# Redesigning a minibinder against Thiothrix dihydrofolate reductase

The target is dihydrofolate reductase from Thiothrix: MISLIAAMTKVEHVIGDQGKMPWHLPADLAWFKQHTVDKPIIMGRKTWQSLGCVLPSRRNIVVSSDTRLKLVPQLECVQDPQAALDLVATSPEVMIIGGAQLYAYFLPQAQRMYLSFIDAKLKGDTVFPAYQAQDWRLVQEQNFLADAKNPYNYSFTIYERL

The starting binder is: NEDERFREMMIRLLREAKEGRLDEEEGERLLEELLEEFGFEDEEVREVFQEEVRNMFRNGTFEFIAYMYLPDEEYEELFGRR

Folding the sequences together gives this model.
């Protein structure tokens, strides 16, 4: 099963600005960890560059033509998105963690989306790909107000493909 | 074993860099020392790791990586206060 996981602004669906996460939201870090630990994660080159390190307790796969990435311990590097799927064919759920090009590539094939919506107006150069609301059923939604550690209102949602 | 050595080196880097007290240049110097200490000697491997750490400082993902690597109590001690 292919799943997308993304955090974005509530209205504009901004997911990044020049390779940088435009907000600080510890609750979203916990949500991301909860839903990716012990699952393969697949990312594009720009997402890898923004992370700068493998994430522990999960299989890390990057889609990039940079063959030097094969030198990174615990990182698997493939040159196209289909090859990434072939590596994880036996996994019950694989997580696409970005960026926009991989989201767009995998969205037609995805069965589940873990979406975080942050109530913030931030400018960014990258947005989550458009999807058809009639194709997806909201199966879980949790809404939160800002607090001392989390300076935005936010929600966590899970969508499943109809 | 190489995976455990890499993980341990990253934990050391995260602990010593504490909430971004190091700038990018200091972080690269610290990584150079840790790469030697943990026995990562291949020049191409070292260059790749240095590029990775440089990106963490430039992109502000250091706290995210620390959250993924460190025990909850230690993360809160190092990054929990703003």
């Amino acid at each position: 099963m292919i799943s997308l996981i993304a955090a974005m602004t509530k209205v504009e669906h901004v997911i990044g600005d020049q390779g940088k996460m435009p907000w600080h939201l510890p609750a979203d870090l916990a949500w991301f960890k909860q839903h990716t630990v012990d699952k393969p994660i697949i990312m594009g080159r720009k997402t890898w560059q923004s992370l700068g390190c493998v994430l522990p307790s999960r299989r890390n796969i990057v889609v990039s033509s940079d063959t030097r990435l094969k030198l990174v311990p615990q990182l698997e590097c493939v040159q196209d998105p289909q090859a990434a799927l072939d590596l994880v064919a036996t996994s019950p759920e694989v997580m696409i963690i970005g960026g926009a090009q991989l989201y767009a590539y995998f969205l037609p094939q995805a069965q589940r989306m873990y979406l975080s919506f942050i109530d913030a107006k931030l400018k960014g150069d990258t947005v989550f790909p458009a999807y058809q609301a009639q194709d997806w059923r909201l199966v879980q939604e949790q809404n939160f107000l800002a607090d001392a550690k989390n300076p935005y209102n936010y929600s966590f949602t899970i969508y499943e493909r109809l | 074993n190489e995976d455990e050595r890499f993980r341990e080196m990253m934990i050391r880097l995260l602990r010593e860099a504490k909430e971004g007290r190091l700038d990018e240049e200091e972080g690269e110097r610290l990584l150079e020392e840790l790469l030697e200490e943990f026995g990562f000697e291949d020049e191409e491997v070292r260059e790749v790791f240095q590029e990775e750490v440089r990106n963490m400082f430039r992109n502000g993902t250091f706290e995210f990586i620390a959250y993924m690597y460190l025990p909850d109590e230690e993360y809160e001690e190092l990054f929990g206060r703003r």

All structures and effects on binding described here are computed predictions, not measurements.

## 1. N59Q

What does N59Q, which lengthens an amide side chain in the binder's third helix, do? Predicted binding stays about the same, so the starting design remains the best so far. N59 hydrogen-bonds to the backbone of target Q49, whereas glutamine bonds to the backbone of target K20 and touches G19 and S50. The exchange appears to be an even one.

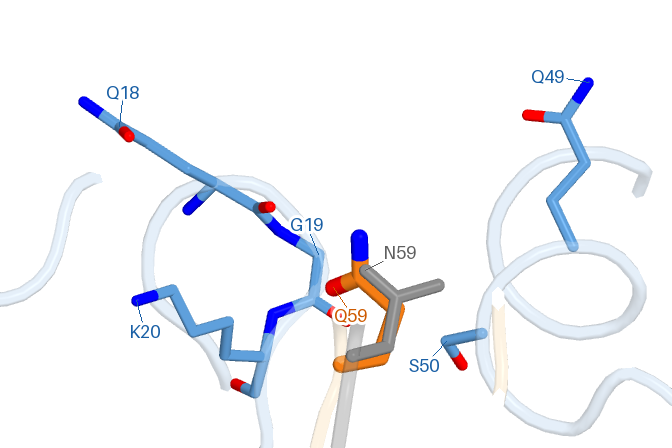
N59Q is shown near target G19, K20, Q49 and S50, with the old side chain gray, the new one orange and target residues blue. In every panel, a dashed line is a polar contact in that particular model; the text goes by what most predictions agree on, which may be fewer bonds.

## 2. N55D

How does the same helix take N55D, an amide turned into an acid? Predicted binding is far weaker, and the change is dropped. N55 only grazes target Q49, and the aspartate cannot be placed reliably. A negative charge may be costly where the interface limits access to water, but such a faint original contact does not explain so large a loss.

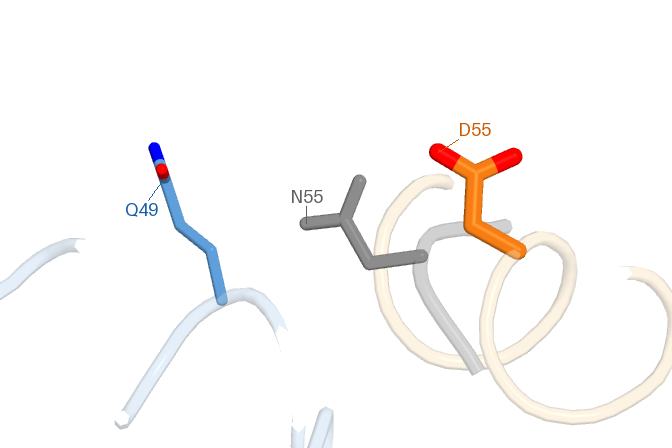
N55D is shown beside target Q49.

## 3. M68E

What happens when M68E puts an acid into the binder's fourth helix? There is little difference in predicted binding, and methionine stays. M68 lies against target F32, K33 and P56. Glutamate gives up F32 but reaches target L55 and forms a salt bridge with target R58, while binder I65 picks up target L51. These gains plausibly offset the lost contact with the aromatic ring.

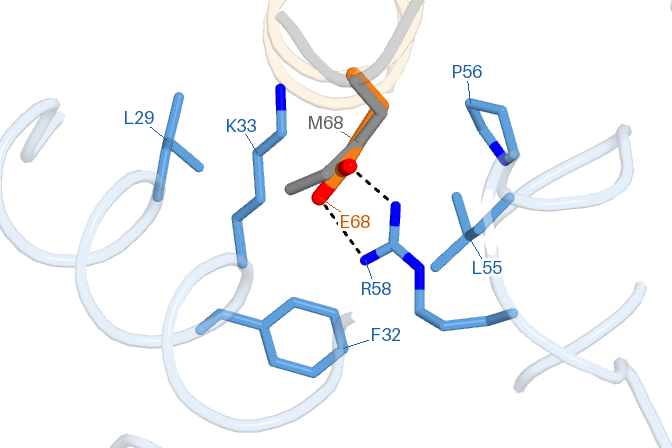
M68E is shown among target F32, K33, L55, P56 and R58.

## 4. Y67W

One position earlier, what comes of enlarging a ring with Y67W? This candidate has weaker predicted binding and is set aside. Y67 rests on L29, A30 and K33 of a target helix, while the tryptophan's position is uncertain. Its fused rings may be too bulky for a surface that accommodates tyrosine.

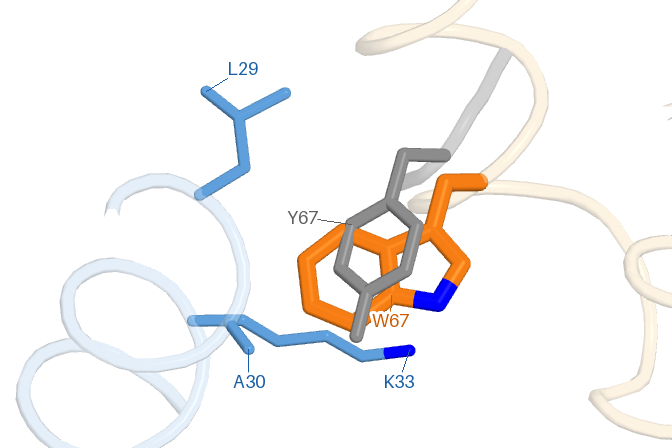
Y67W is shown with target L29, A30 and K33.

## 5. M68Q

How does a neutral amide, M68Q, compare with methionine? Predicted binding is roughly level, and the change is not kept. Glutamine touches target L55 and P56 and hydrogen-bonds to target R58, but leaves F32 and K33.

Elsewhere, binder V48 shifts from target R68 to L71, and binder E63 and I65 gain target L29 and L51, respectively. Binder E2 loses target P73, and binder V45 loses target L71. The contacts seem to be redistributed without a net benefit.

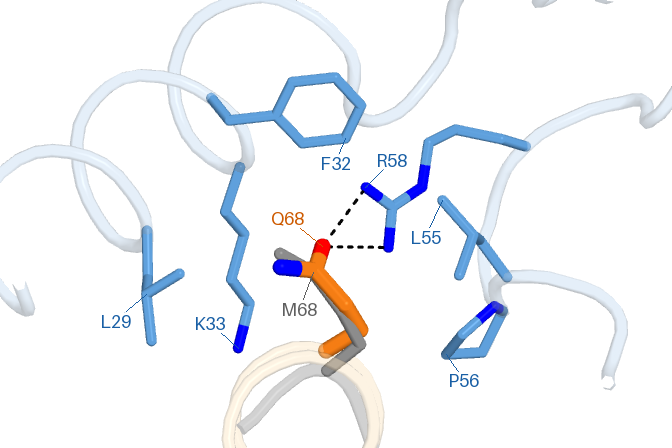
M68Q is shown among target F32, K33, L55, P56 and R58.

## 6. K18R

Does it matter if K18R swaps one positive side chain for another in the binder's first helix? Predicted binding hardly moves, so lysine remains. Neither residue holds a lasting contact with the target, which probably explains the result. Binder E2 also loses target P73, and binder V48 loses target R68, at no evident cost.

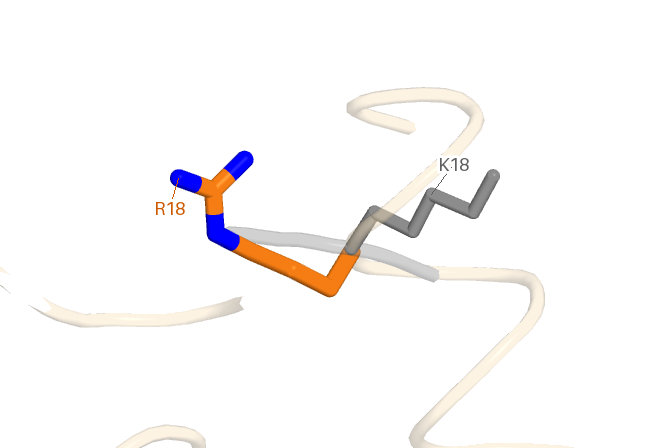
K18R is shown with no target residue near enough to draw.

## 7. Y69L

What follows when Y69L replaces a ring in the fourth helix with a branched aliphatic group? Predicted binding weakens, and tyrosine is retained. Y69 sits against target C53 and P56 and hydrogen-bonds to the backbone of target V54. Leucine has no dependable modelled position. It is shorter and lacks a hydroxyl, so the loss may reflect the missing ring, the missing hydrogen bond or both.

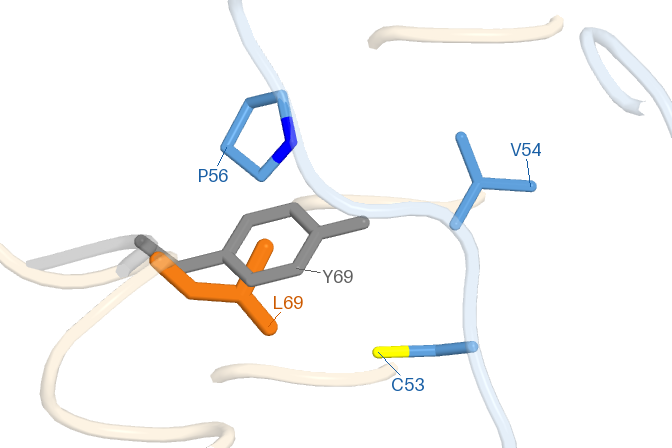
Y69L is shown with target C53, V54 and P56.

## 8. L31F

What does an aromatic ring do in the binder's second helix, as in L31F? It leaves predicted binding much as it was and is not adopted. Neither leucine nor phenylalanine engages the target consistently from here. Binder F6 loses its contact with target P73, apparently with little consequence.

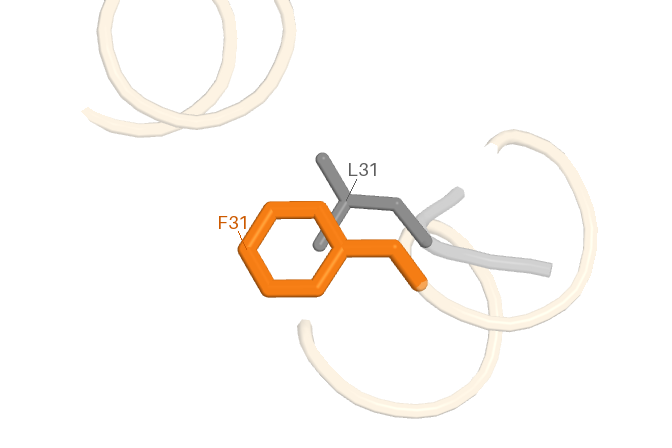
L31F is shown without target residues, as none lies close enough.

## 9. D3Y

Near the start of the first helix, how does D3Y, a small acid replaced by an aromatic residue, fare? Predicted binding is stronger, and this candidate becomes the best design so far. D3 touches only target Q74, while tyrosine covers both P73 and Q74. Aromatic rings sit well against proline, so broader coverage of this target loop is a likely reason for the gain.

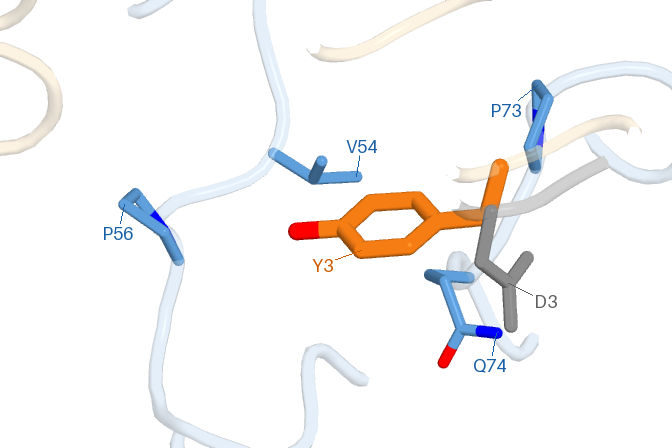
D3Y is shown with target V54, P56, P73 and Q74.

## 10. N59Y

With D3Y in place, what does N59Y do in the third helix? It strengthens predicted binding and is carried forward. In the preceding design, N59 hydrogen-bonds to the backbone of target Q49 and touches S50. Tyrosine gives up that bond but spans target G19, K20, Q49 and S50. Glutamine also reaches G19 and K20 without a gain, so the benefit probably comes from a broad ring that gets there while staying against Q49.

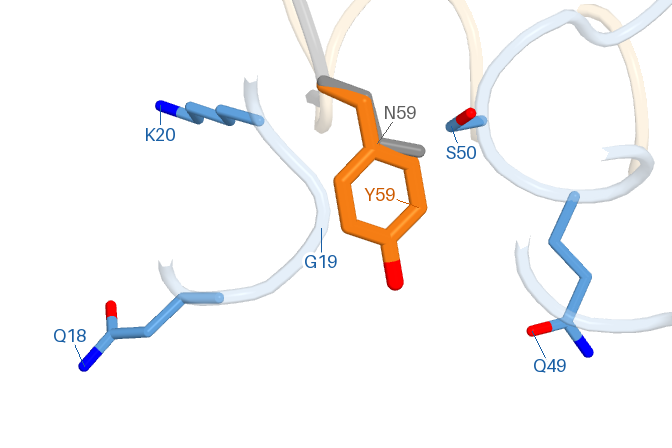
N59Y is shown near target G19, K20, Q49 and S50.

## 11. E52M

What if E52M replaces a charge in the middle of the third helix with a flexible, nonpolar side chain? Predicted binding becomes far stronger, making D3Y/E52M/N59Y the best design so far. Just before the change, E52 contacts target W48 and G52. Methionine keeps both and adds target C53 and V72.

This patch is largely nonpolar, so methionine likely fits it better and avoids the cost of stripping water from a carboxylate. Elsewhere, binder M68 gains target L55, while binder E63 loses a hydrogen bond to target H24.

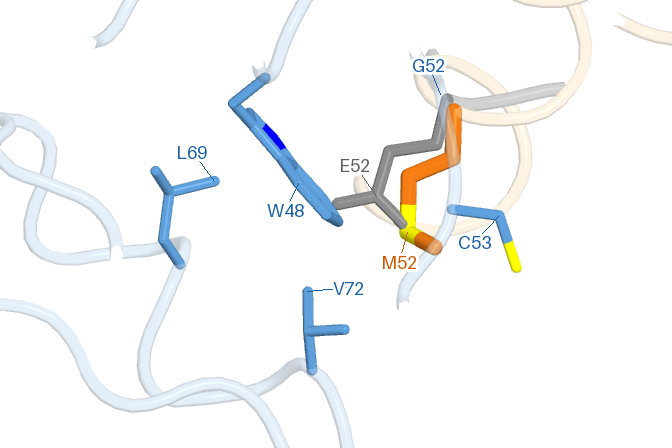
E52M is shown among target W48, G52, C53 and V72.

## 12. I65M

How does methionine do in the fourth helix, through I65M? Predicted binding is essentially unchanged, and isoleucine stays. I65 touches target C53, and methionine extends to target L51 and L55 as well. Binder M68 loses L55 at the same time, however, so one side chain may partly be taking over its neighbour's role.

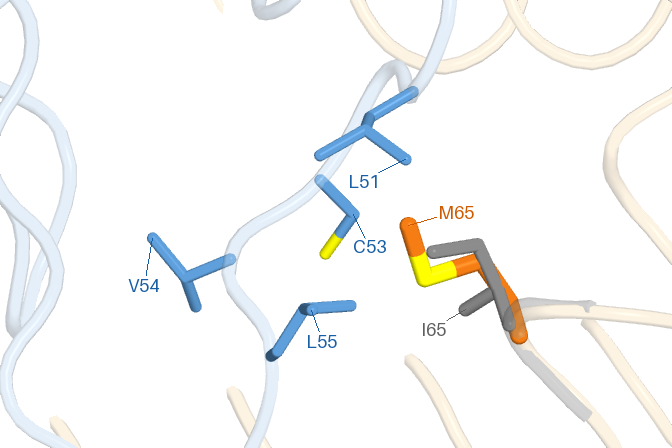
I65M is shown with target L51, C53, V54 and L55.

## 13. F49Y

What is the effect of F49Y, which adds a hydroxyl to a ring in the third helix? This candidate about matches the best design so far in predicted binding and does not replace it. Either ring leans on target P73, suggesting that the hydroxyl adds little. Binder N55 gains a hydrogen bond to the backbone of target Q49, without a clear benefit.

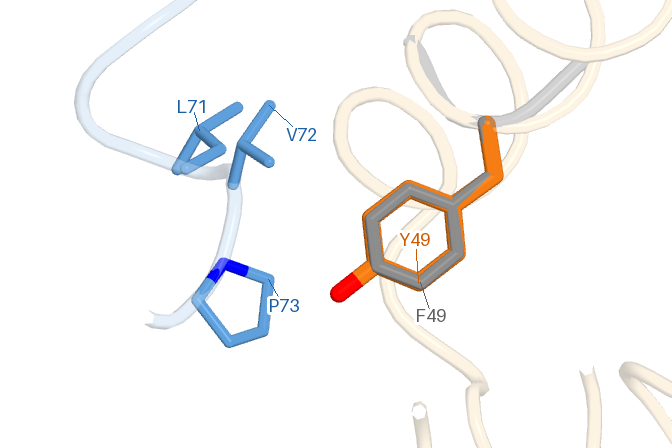
F49Y is shown beside target L71, V72 and P73.

## 14. V45Q

A turn earlier on that helix, what does the longer, polar side chain of V45Q bring? Predicted binding holds about steady, so valine remains. Both residues contact target L71, and glutamine also hydrogen-bonds to its backbone. The new bond may only repay the bonds to water that those groups surrender.

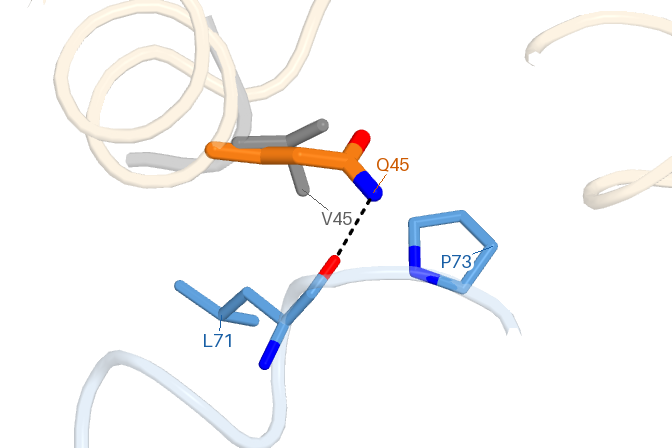
V45Q is shown with target L71 and P73.

## 15. M68E

How does M68E behave when added to D3Y/E52M/N59Y? Once again predicted binding is about the same, and the change is left out. Glutamate preserves methionine's contacts with target K33, L55 and P56, and trades target F32 for a salt bridge with target R58. The two arrangements appear to be of similar value.

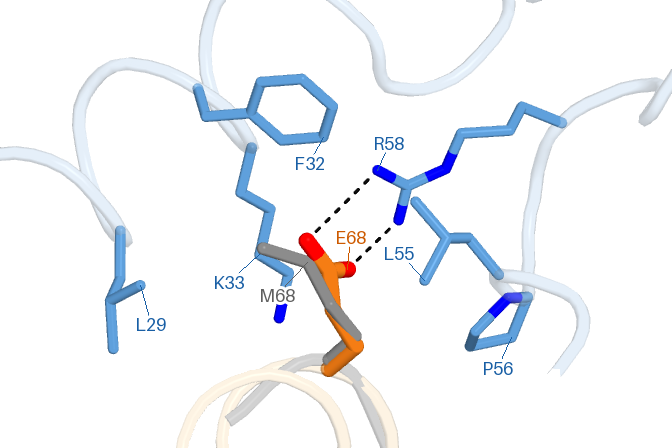
M68E is shown among target F32, K33, L55, P56 and R58.

## The resulting design and what the target wants

The best design overall carries D3Y/E52M/N59Y. Its predicted binding is far stronger than that of the starting binder, and its interface is modelled with confidence.

Its sequence is: NEYERFREMMIRLLREAKEGRLDEEEGERLLEELLEEFGFEDEEVREVFQEMVRNMFRYGTFEFIAYMYLPDEEYEELFGRR

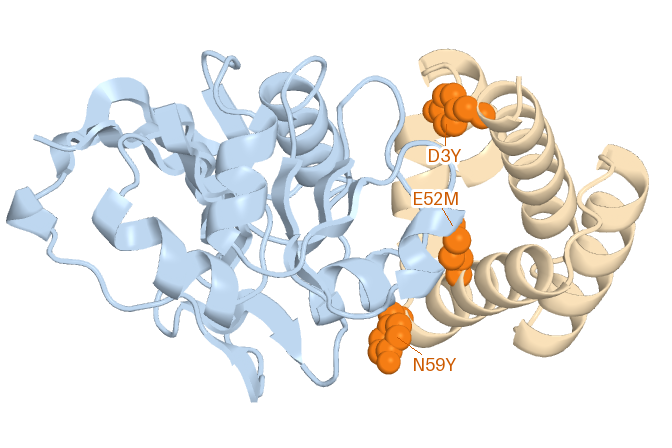
The whole final complex is shown with the target pale blue, the binder pale orange and the side chains of D3Y/E52M/N59Y as orange spheres.

The predictions favor nonpolar and aromatic side chains that cover more of the target at selected polar positions of the binder. The largest gain comes from methionine at binder position 52, against target W48, G52, C53 and V72. Tyrosine is favored at position 3, over target P73 and Q74, and at position 59, bridging from target G19 and K20 to Q49 and S50.

They also favor keeping the fourth helix's tyrosines: Y67 against target L29, A30 and K33, and Y69 with its bond to the backbone of target V54. Binder F64 on target L29, F32, L51 and L55, the hydrogen bonds from binder T61 to the target backbone, and salt bridges from binder E51 and E76 to target R68 and K149 also belong to the modelled interface, though no candidate tests them.

Binder position 68 accepts methionine, glutamate or glutamine, and V45Q, F49Y and I65M are tolerated, so an added contact or hydrogen bond does not by itself mean stronger predicted binding. The changes to avoid are tryptophan at 67, leucine at 69 and, above all, aspartate in place of the neutral asparagine at 55.